NEDD8, a ubiquitin-like protein, poses a problem of mixed chemistry. The site offers exposed leucine, isoleucine and valine side chains beside charged residues and open loop backbone, so a binder must cover the greasy surface without burying polar groups unpaired.

Target sequence: MLIKVKTLTGKEIEIDIEPTDKVERIKERVEEKEGIPPQQQRLIYSGKQMNDEKTAADYKIQGGSVLHLVLALRGGEVLHCPTSLLLTL

Starting nanobody: EVQLVESGGGLVQAGDSLRLSCTASGRISSTDYMAWFRQAPGKEREFVSVIVRAVGYTDYADSVRGRFSISADSAKNTVYLQMNSLKPEDTAVYYCAVDRVALSPSGRPYLRPLHWGQGTQVTVSS

Computed backbone of the complex, before any changes:
Amino acid sequence: MLIKVKTLTGKEIEIDIEPTDKVERIKERVEEKEGIPPQQQRLIYSGKQMNDEKTAADYKIQGGSVLHLVLALRGGEVLHCPTSLLLTL
Amino acid sequence: EVQLVESGGGLVQAGDSLRLSCTASGRISSTDYMAWFRQAPGKEREFVSVIVRAVGYTDYADSVRGRFSISADSAKNTVYLQMNSLKPEDTAVYYCAVDRVALSPSGRPYLRPLHWGQGTQVTVSS
């Protein structure tokens, strides 16, 4: 079945999945298209963050469903201290 | 231009609760990452919590998971950090931050820092 993954920049990608596919497999398909490692991915469906060990069927995902992709935060690498604050230290 | 103003810091005892607020003075997209960071004396700044309002995503550092709760008032450009069961180890300056997803020239997404607040001091005595 074809589903859509929508990013926060508004980009939509289509992936073909089975109801028995785990969320971690969905993240691998996203990596194939976007180059984002699965560990940096968070998938949101119907306001719920999806668990890697659950399947598409567990979330009642159907053909034409839209998943939301957000990037995970990793320590300080993703968010940075303002330059002006660093200069005053 | 957007400015972030944190408030709600103070001196409390271990086991107490505090609620921090961060209000933006301008427009922030609901797709932006609104986050809390903290920095204790002599330590590096560390991630505490994040919310993305557009999709209802929240996350927490392991050191605060189950004790802290992030929320947002979508109508007011305000994010809150409810801090329960405070410990002396939570003593830090807490910073509000806004990041936006951007694309590199190669098309890879990354988070671009947009704004930081001035910080609010939280002190937890034993």
């Amino acid at each position: 079945m074809l589903i859509k993954v929508k990013t926060l920049t508004g980009k939509e990608i289509e992936i073909d999945i089975e109801p028995t596919d785990k969320v971690e497999r969905i993240k691998e398909r996203v990596e194939e298209k976007e180059g984002i490692p699965p560990q940096q991915q968070r998938l949101i469906y119907s306001g719920k963050q999806m668990n890697d060990e659950k399947t598409a069927a567990d979330y009642k995902i159907q053909g034409g469903s839209v998943l939301h992709l957000v990037l995970a935060l990793r320590g300080g690498e993703v968010l940075h201290c303002p330059t002006s604050l660093l200069l005053t230290l | 231009e957007v400015q972030l103003v944190e408030s709600g810091g103070g001196l409390v005892q271990a086991g107490d609760s505090l609620r921090l607020s961060c209000t933006a003075s301008g427009r922030i997209s609901s797709t932006d990452y609104m986050a809390w960071f903290r920095q204790a004396p002599g330590k590096e700044r560390e991630f505490v919590s994040v919310i993305v309002r557009a999709v209802g995503y929240t996350d927490y550092a392991d050191s605060v998971r189950g004790r802290f709760s992030i929320s947002a008032d979508s109508a007011k450009n305000t994010v809150y950090l409810q801090m329960n069961s405070l410990k002396p180890e939570d003593t830090a300056v807490y910073y509000c931050a806004v990041d936006r997803v951007a694309l590199s020239p190669s098309g890879r997404p990354y988070l671009r820092p947009l704004h930081w607040g001035q910080g609010t001091q939280v002190t937890v005595s034993s």

All structures and outcomes here are computed rather than measured, and real binding may differ. Numbering runs sequentially along each chain, not by an antibody scheme. Residues belong to the binder unless marked as the target's.

## Variant 1

G56R changes a CDR2 glycine grazing target G47, and D99W replaces a CDR3 aspartate lying against target L79. Predicted affinity increases greatly, making this the incumbent. R56 still only grazes the target, while W99 meets target L73 and the pose shifts, bringing Y33 onto target V70. Exchanging a charge for a ring among leucines plausibly helps, though neither edit is tested alone.

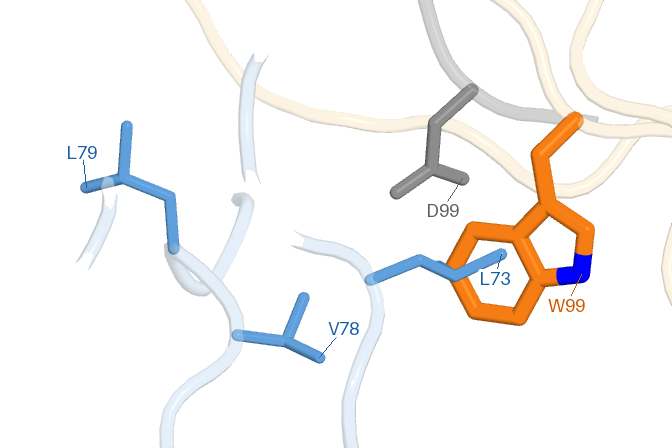
D99W near target L73, V78 and L79, with the old side chain gray, the new one orange and target residues blue. Here and below, any dashes link polar atoms that lie close in one sampled model; the text goes by what most predictions agree on, which may be fewer bonds.

## Variant 2

Y57M replaces a CDR2 tyrosine spanning target R42, I44, Q49 and V70, while L111N replaces a CDR3 leucine touching target L71, L73 and V78. The pair scores far below the incumbent. Methionine keeps only the tyrosine's nonpolar partners. Asparagine retains target L73 and hydrogen-bonds to the backbone of target A72, apparently too little to offset the lost packing.

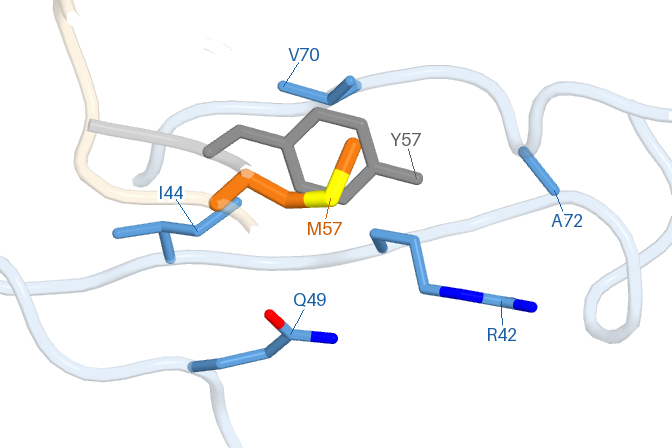
Y57M with target R42, I44, Q49, V70 and A72.

## Variant 3

In CDR3, V101L lengthens a valine resting on target L8 and T9, and L103Y replaces a leucine now without a stable partner. This is a better predicted binder and becomes the incumbent. L101 additionally reaches target L71, and Y103 meets target T9, suggesting that the larger side chains fill available space.

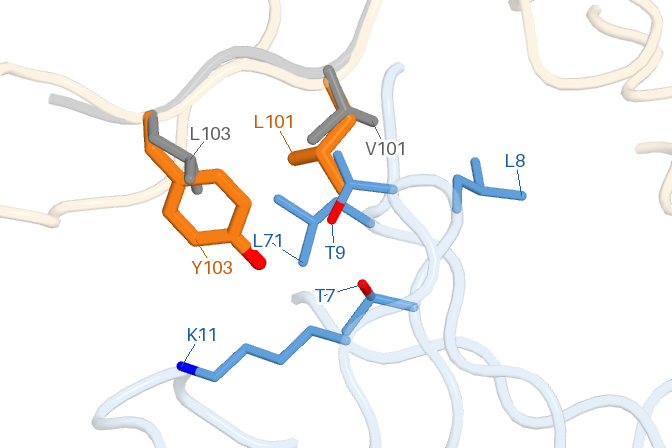
V101L and L103Y with target T7, L8, T9, K11 and L71.

## Variant 4

Y110D alters a CDR3 residue with no lasting contact, and L111S shortens its neighbor on target L71 and L73. Predicted affinity decreases sharply. Neither new residue engages, the pose moves, and L101 leaves target L8 and T9. The bulkier originals may help seat the loop.

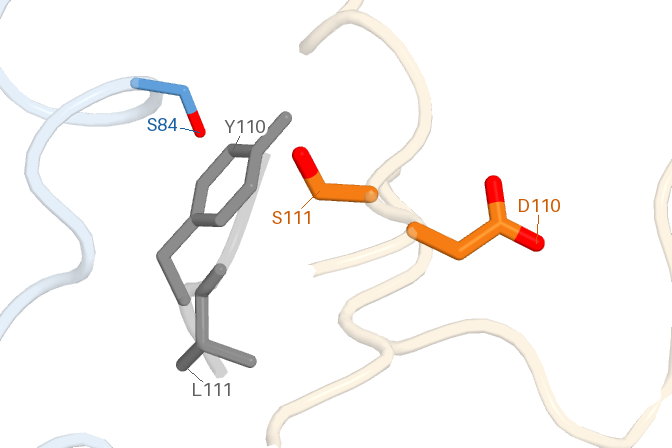
L111S and Y110D near target S84, with the old binder overlaid on the new pose.

## Variant 5

T31Q edits a CDR1 threonine on target L8, and Y57W enlarges the ring over target I44 and its neighbors. Together they are predicted to diminish binding greatly. Q31 hydrogen-bonds to the backbone of target L8, and W57 to target Q49. However, the binder shifts, and target R74 loses a hydrogen bond with Y60 and a salt bridge with D62. The local gains seem to cost more elsewhere.

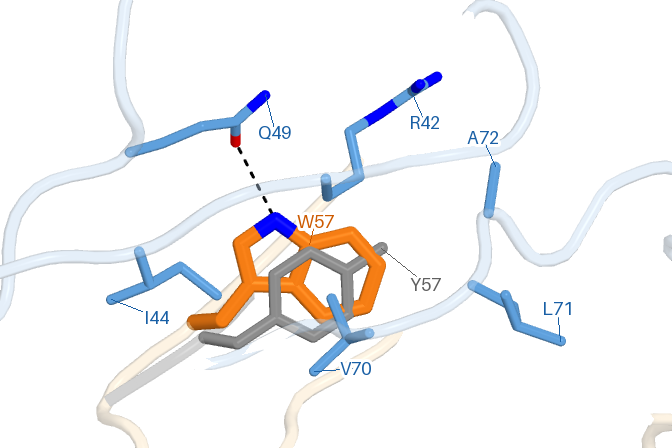
Y57W with target R42, I44, Q49 and V70.

## Variant 6

T31I and Y33M change CDR1 residues on target L8; Y33 also touches target V70 and L73 and hydrogen-bonds to the backbone of target L71. Y103I alters a contact with target T9, and Y110K an unengaged position. The result is a much poorer predicted binder with no reliable pose. Losing Y33's ring and hydroxyl is one possible cause.

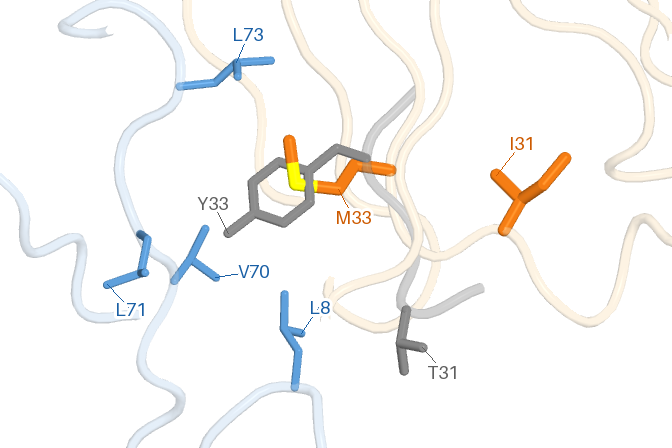
Y33M and T31I overlaid on the earlier pose, with target L8, V70, L71 and L73.

## Variant 7

Y33L replaces that same CDR1 tyrosine, alongside Y110L. In CDR2, V52M changes a contact with target L8, and V55R one with target I44 and H68. The variant scores far below the incumbent and cannot be placed confidently. Arginine may suit this largely nonpolar patch poorly, but the other edits confound that reading.

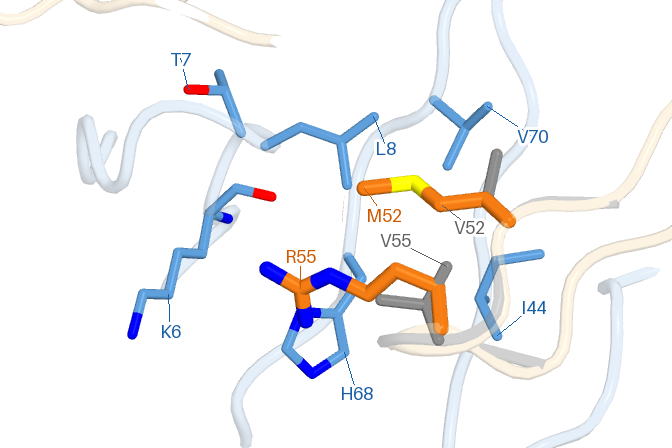
V55R and V52M overlaid on the earlier pose, near target L8, I44, H68 and V70.

## Variant 8

Y57M and Y103S remove rings from target I44 and T9 respectively, while Y110H and P113W change CDR3 residues lacking steady partners. Predicted affinity falls steeply. The pose is uncertain, so lost aromatic packing is only a tentative explanation.

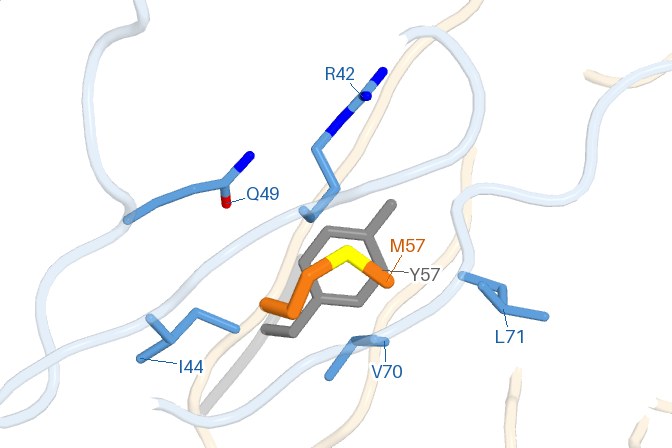
Y57M with target R42, I44, Q49, V70 and L71.

## Variant 9

V50L enlarges a CDR2 valine on target L73, and V55I another on target I44 and H68. S104T and Y110F alter unengaged CDR3 positions. The combination scores far below the incumbent. L50 keeps its partner, T104 reaches target L85, and F110 meets target H80 and C81. Meanwhile I55, T31 and Y33 lose target I44, L8 and V70 respectively, which suggests that these central contacts matter more.

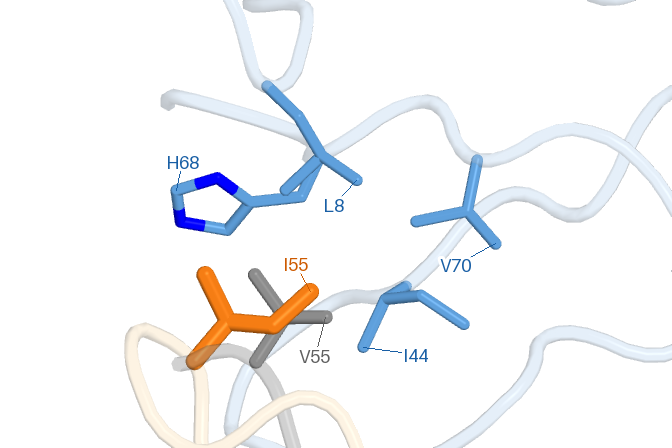
V55I with target L8, I44, H68 and V70.

## Variant 10

Y33W swaps the tyrosine bonded to target L71, V50I alters a contact with target L73, and L101A trims the leucine on target L8, T9 and L71. Y110N accompanies them. These edits are predicted to diminish binding severely, and no dependable pose emerges. Crowding at 33 or a cavity at 101 could be responsible.

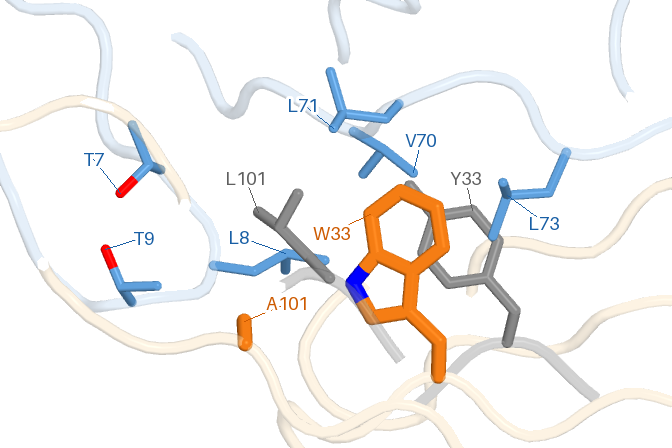
Y33W and L101A with target L8, T9, V70, L71 and L73.

## Variant 11

T31I changes the threonine on target L8, R56K the arginine brushing target G47, and S104T and Y110W residues without stable contacts. Predicted affinity decreases greatly. W110 finds target H80, and D32 takes over from residue 31 on target L8, but F37 and Y60 lose target L73 and R74 respectively. These exchanges do not clearly explain so large a drop.

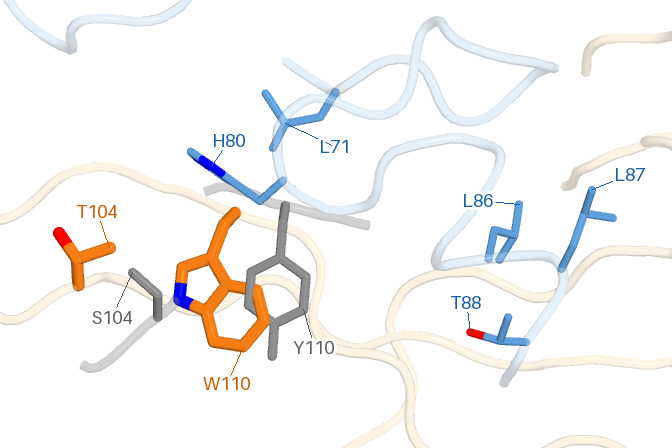
Y110W and S104T with target L71, H80, L86, L87 and T88.

## Variant 12

T31I recurs beside target L8, joined by D59V at a CDR2 contact with target R74, and by P105H and P113S at unengaged CDR3 prolines. This is a far poorer predicted binder, with its placement unresolved. Removing an acid near arginine, or loosening the loop, might contribute.

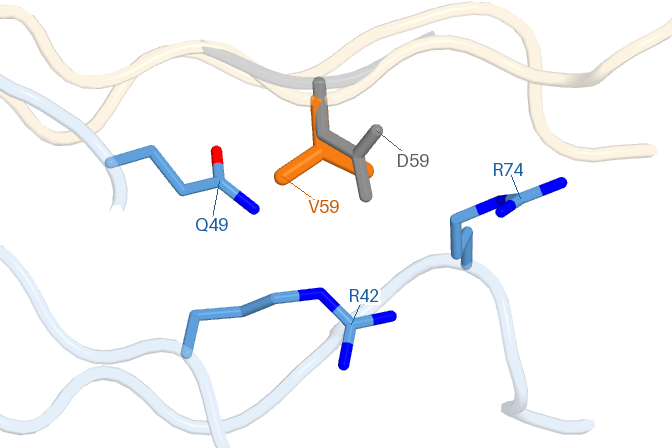
D59V overlaid on the earlier pose, with target R42, Q49 and R74.

## Variant 13

Y33P and Y57R replace the tyrosines that share target V70. The pair scores far below the incumbent and yields no trustworthy pose. Proline may distort the backbone, and arginine may be repelled by target R42.

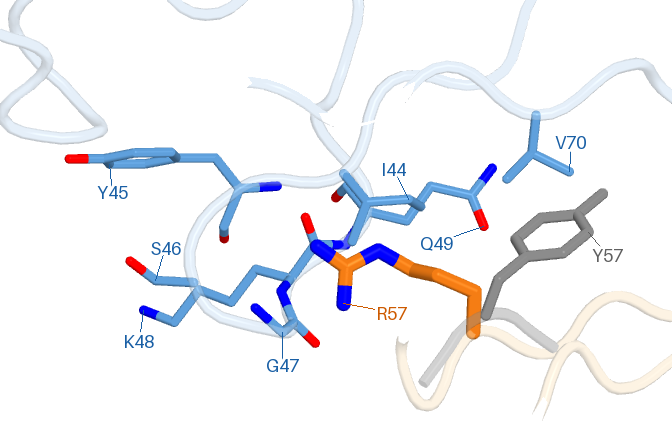
Y57R overlaid on the earlier pose, near target I44, G47, K48, Q49 and V70.

## Variant 14

V50F enlarges the valine on target L73, and V55L the one on target I44 and H68. D59E lengthens the acid beside target R74, and S104T changes an unengaged serine. The set is predicted to boost binding and becomes the incumbent.

F50 covers target V70 as well as L73, L55 trades target I44 for L8, and T104 merely skims target H80 and P82. E59 forms a salt bridge with target R42, although D62 loses its own with target R74. Fuller packing and the new charge pair probably help, but their shares cannot be separated.

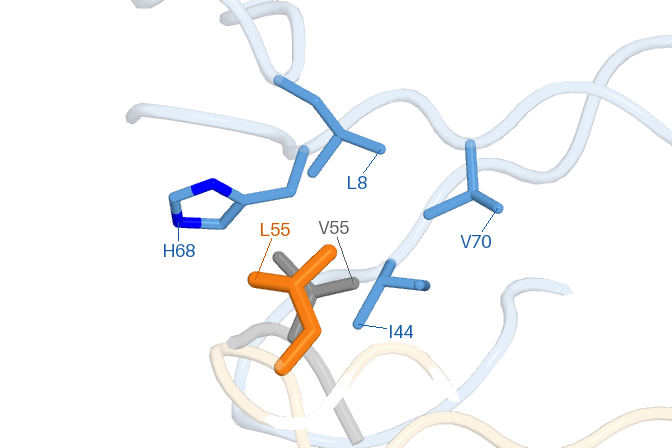
V55L with target L8, I44, H68 and V70.

## Variant 15

L55F adds bulk against target L8 and H68, as Y57W does over target I44. Y103F removes the hydroxyl from a tyrosine now hydrogen-bonded to target E34, and P113R replaces a partnerless proline. Predicted affinity drops sharply. Without a credible pose, overcrowding in CDR2 remains a guess.

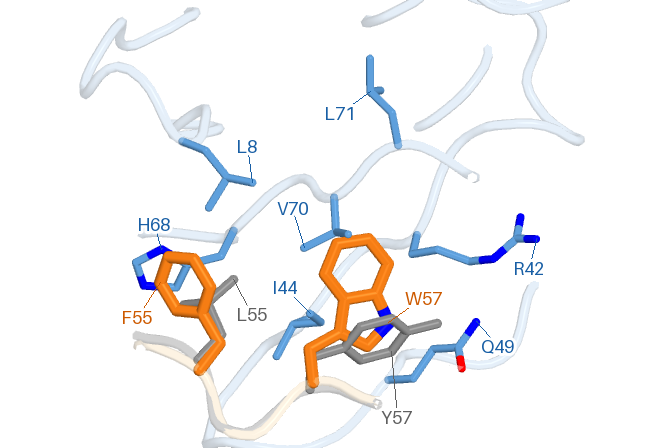
Y57W and L55F overlaid on the earlier pose, near target L8, R42, I44, H68 and V70.

## Variant 16

L101D puts an acid where leucine touches target L8, T9 and L71, and Y103F again edits the tyrosine bonded to target E34. The variant scores far below the incumbent. D101 hydrogen-bonds to the backbone of target L8 but loses target L71, while F103 keeps target T9 and K11 without the bond to target E34. Both burying a charge and losing that bond are plausible costs.

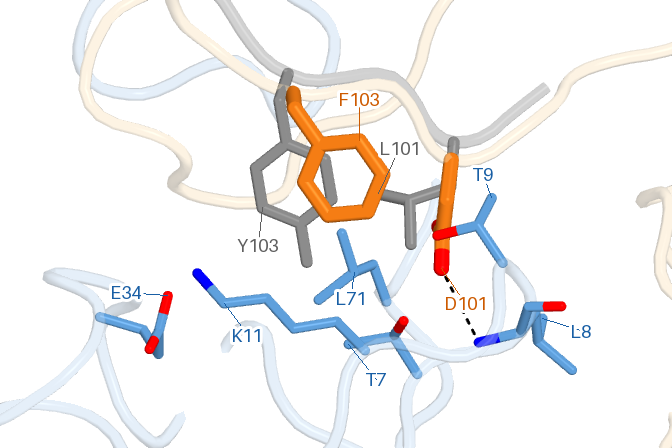
L101D and Y103F with target L8, T9, K11, E34 and L71.

## What the predictions favor

Variant 14 is the best design overall and a far better predicted binder than the start. It carries V50F, V55L, G56R, D59E, D99W, V101L, L103Y and S104T.

Final sequence: EVQLVESGGGLVQAGDSLRLSCTASGRISSTDYMAWFRQAPGKEREFVSFIVRALRYTEYADSVRGRFSISADSAKNTVYLQMNSLKPEDTAVYYCAVWRLAYTPSGRPYLRPLHWGQGTQVTVSS

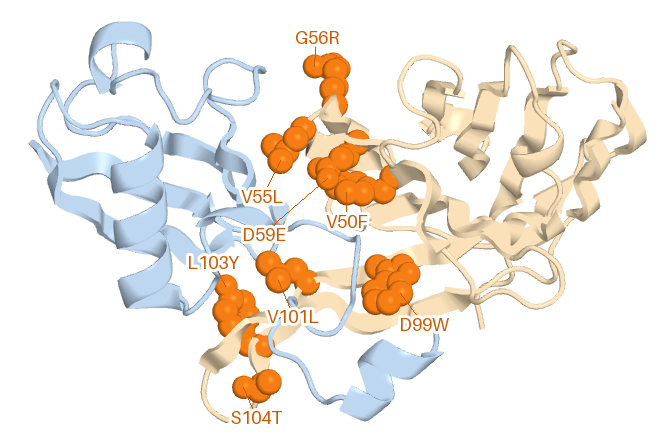
The final complex, with the target pale blue, the binder pale orange and side chains that differ from the start as orange spheres.

The predictions favor fitted hydrophobic cover: aliphatic V52, L55 and L101 alongside T31 around target L8, and aromatic F50 and W99 joining framework F37 and F47 around target L73. Tyrosines suit the places where greasy and polar surfaces meet, with Y33 bonding to the backbone of target L71, Y57 spanning the target's I44 patch, and Y103 reaching target E34. An acid at 59 complements target R42.

The predictions disfavor variants that replace Y33 or Y57, make 101 or 111 small or polar, or gain peripheral contacts at the expense of central ones. Because the edits always come in groups, these preferences are inferences, but they point toward preserving the packing first and adding polar bonds where it allows.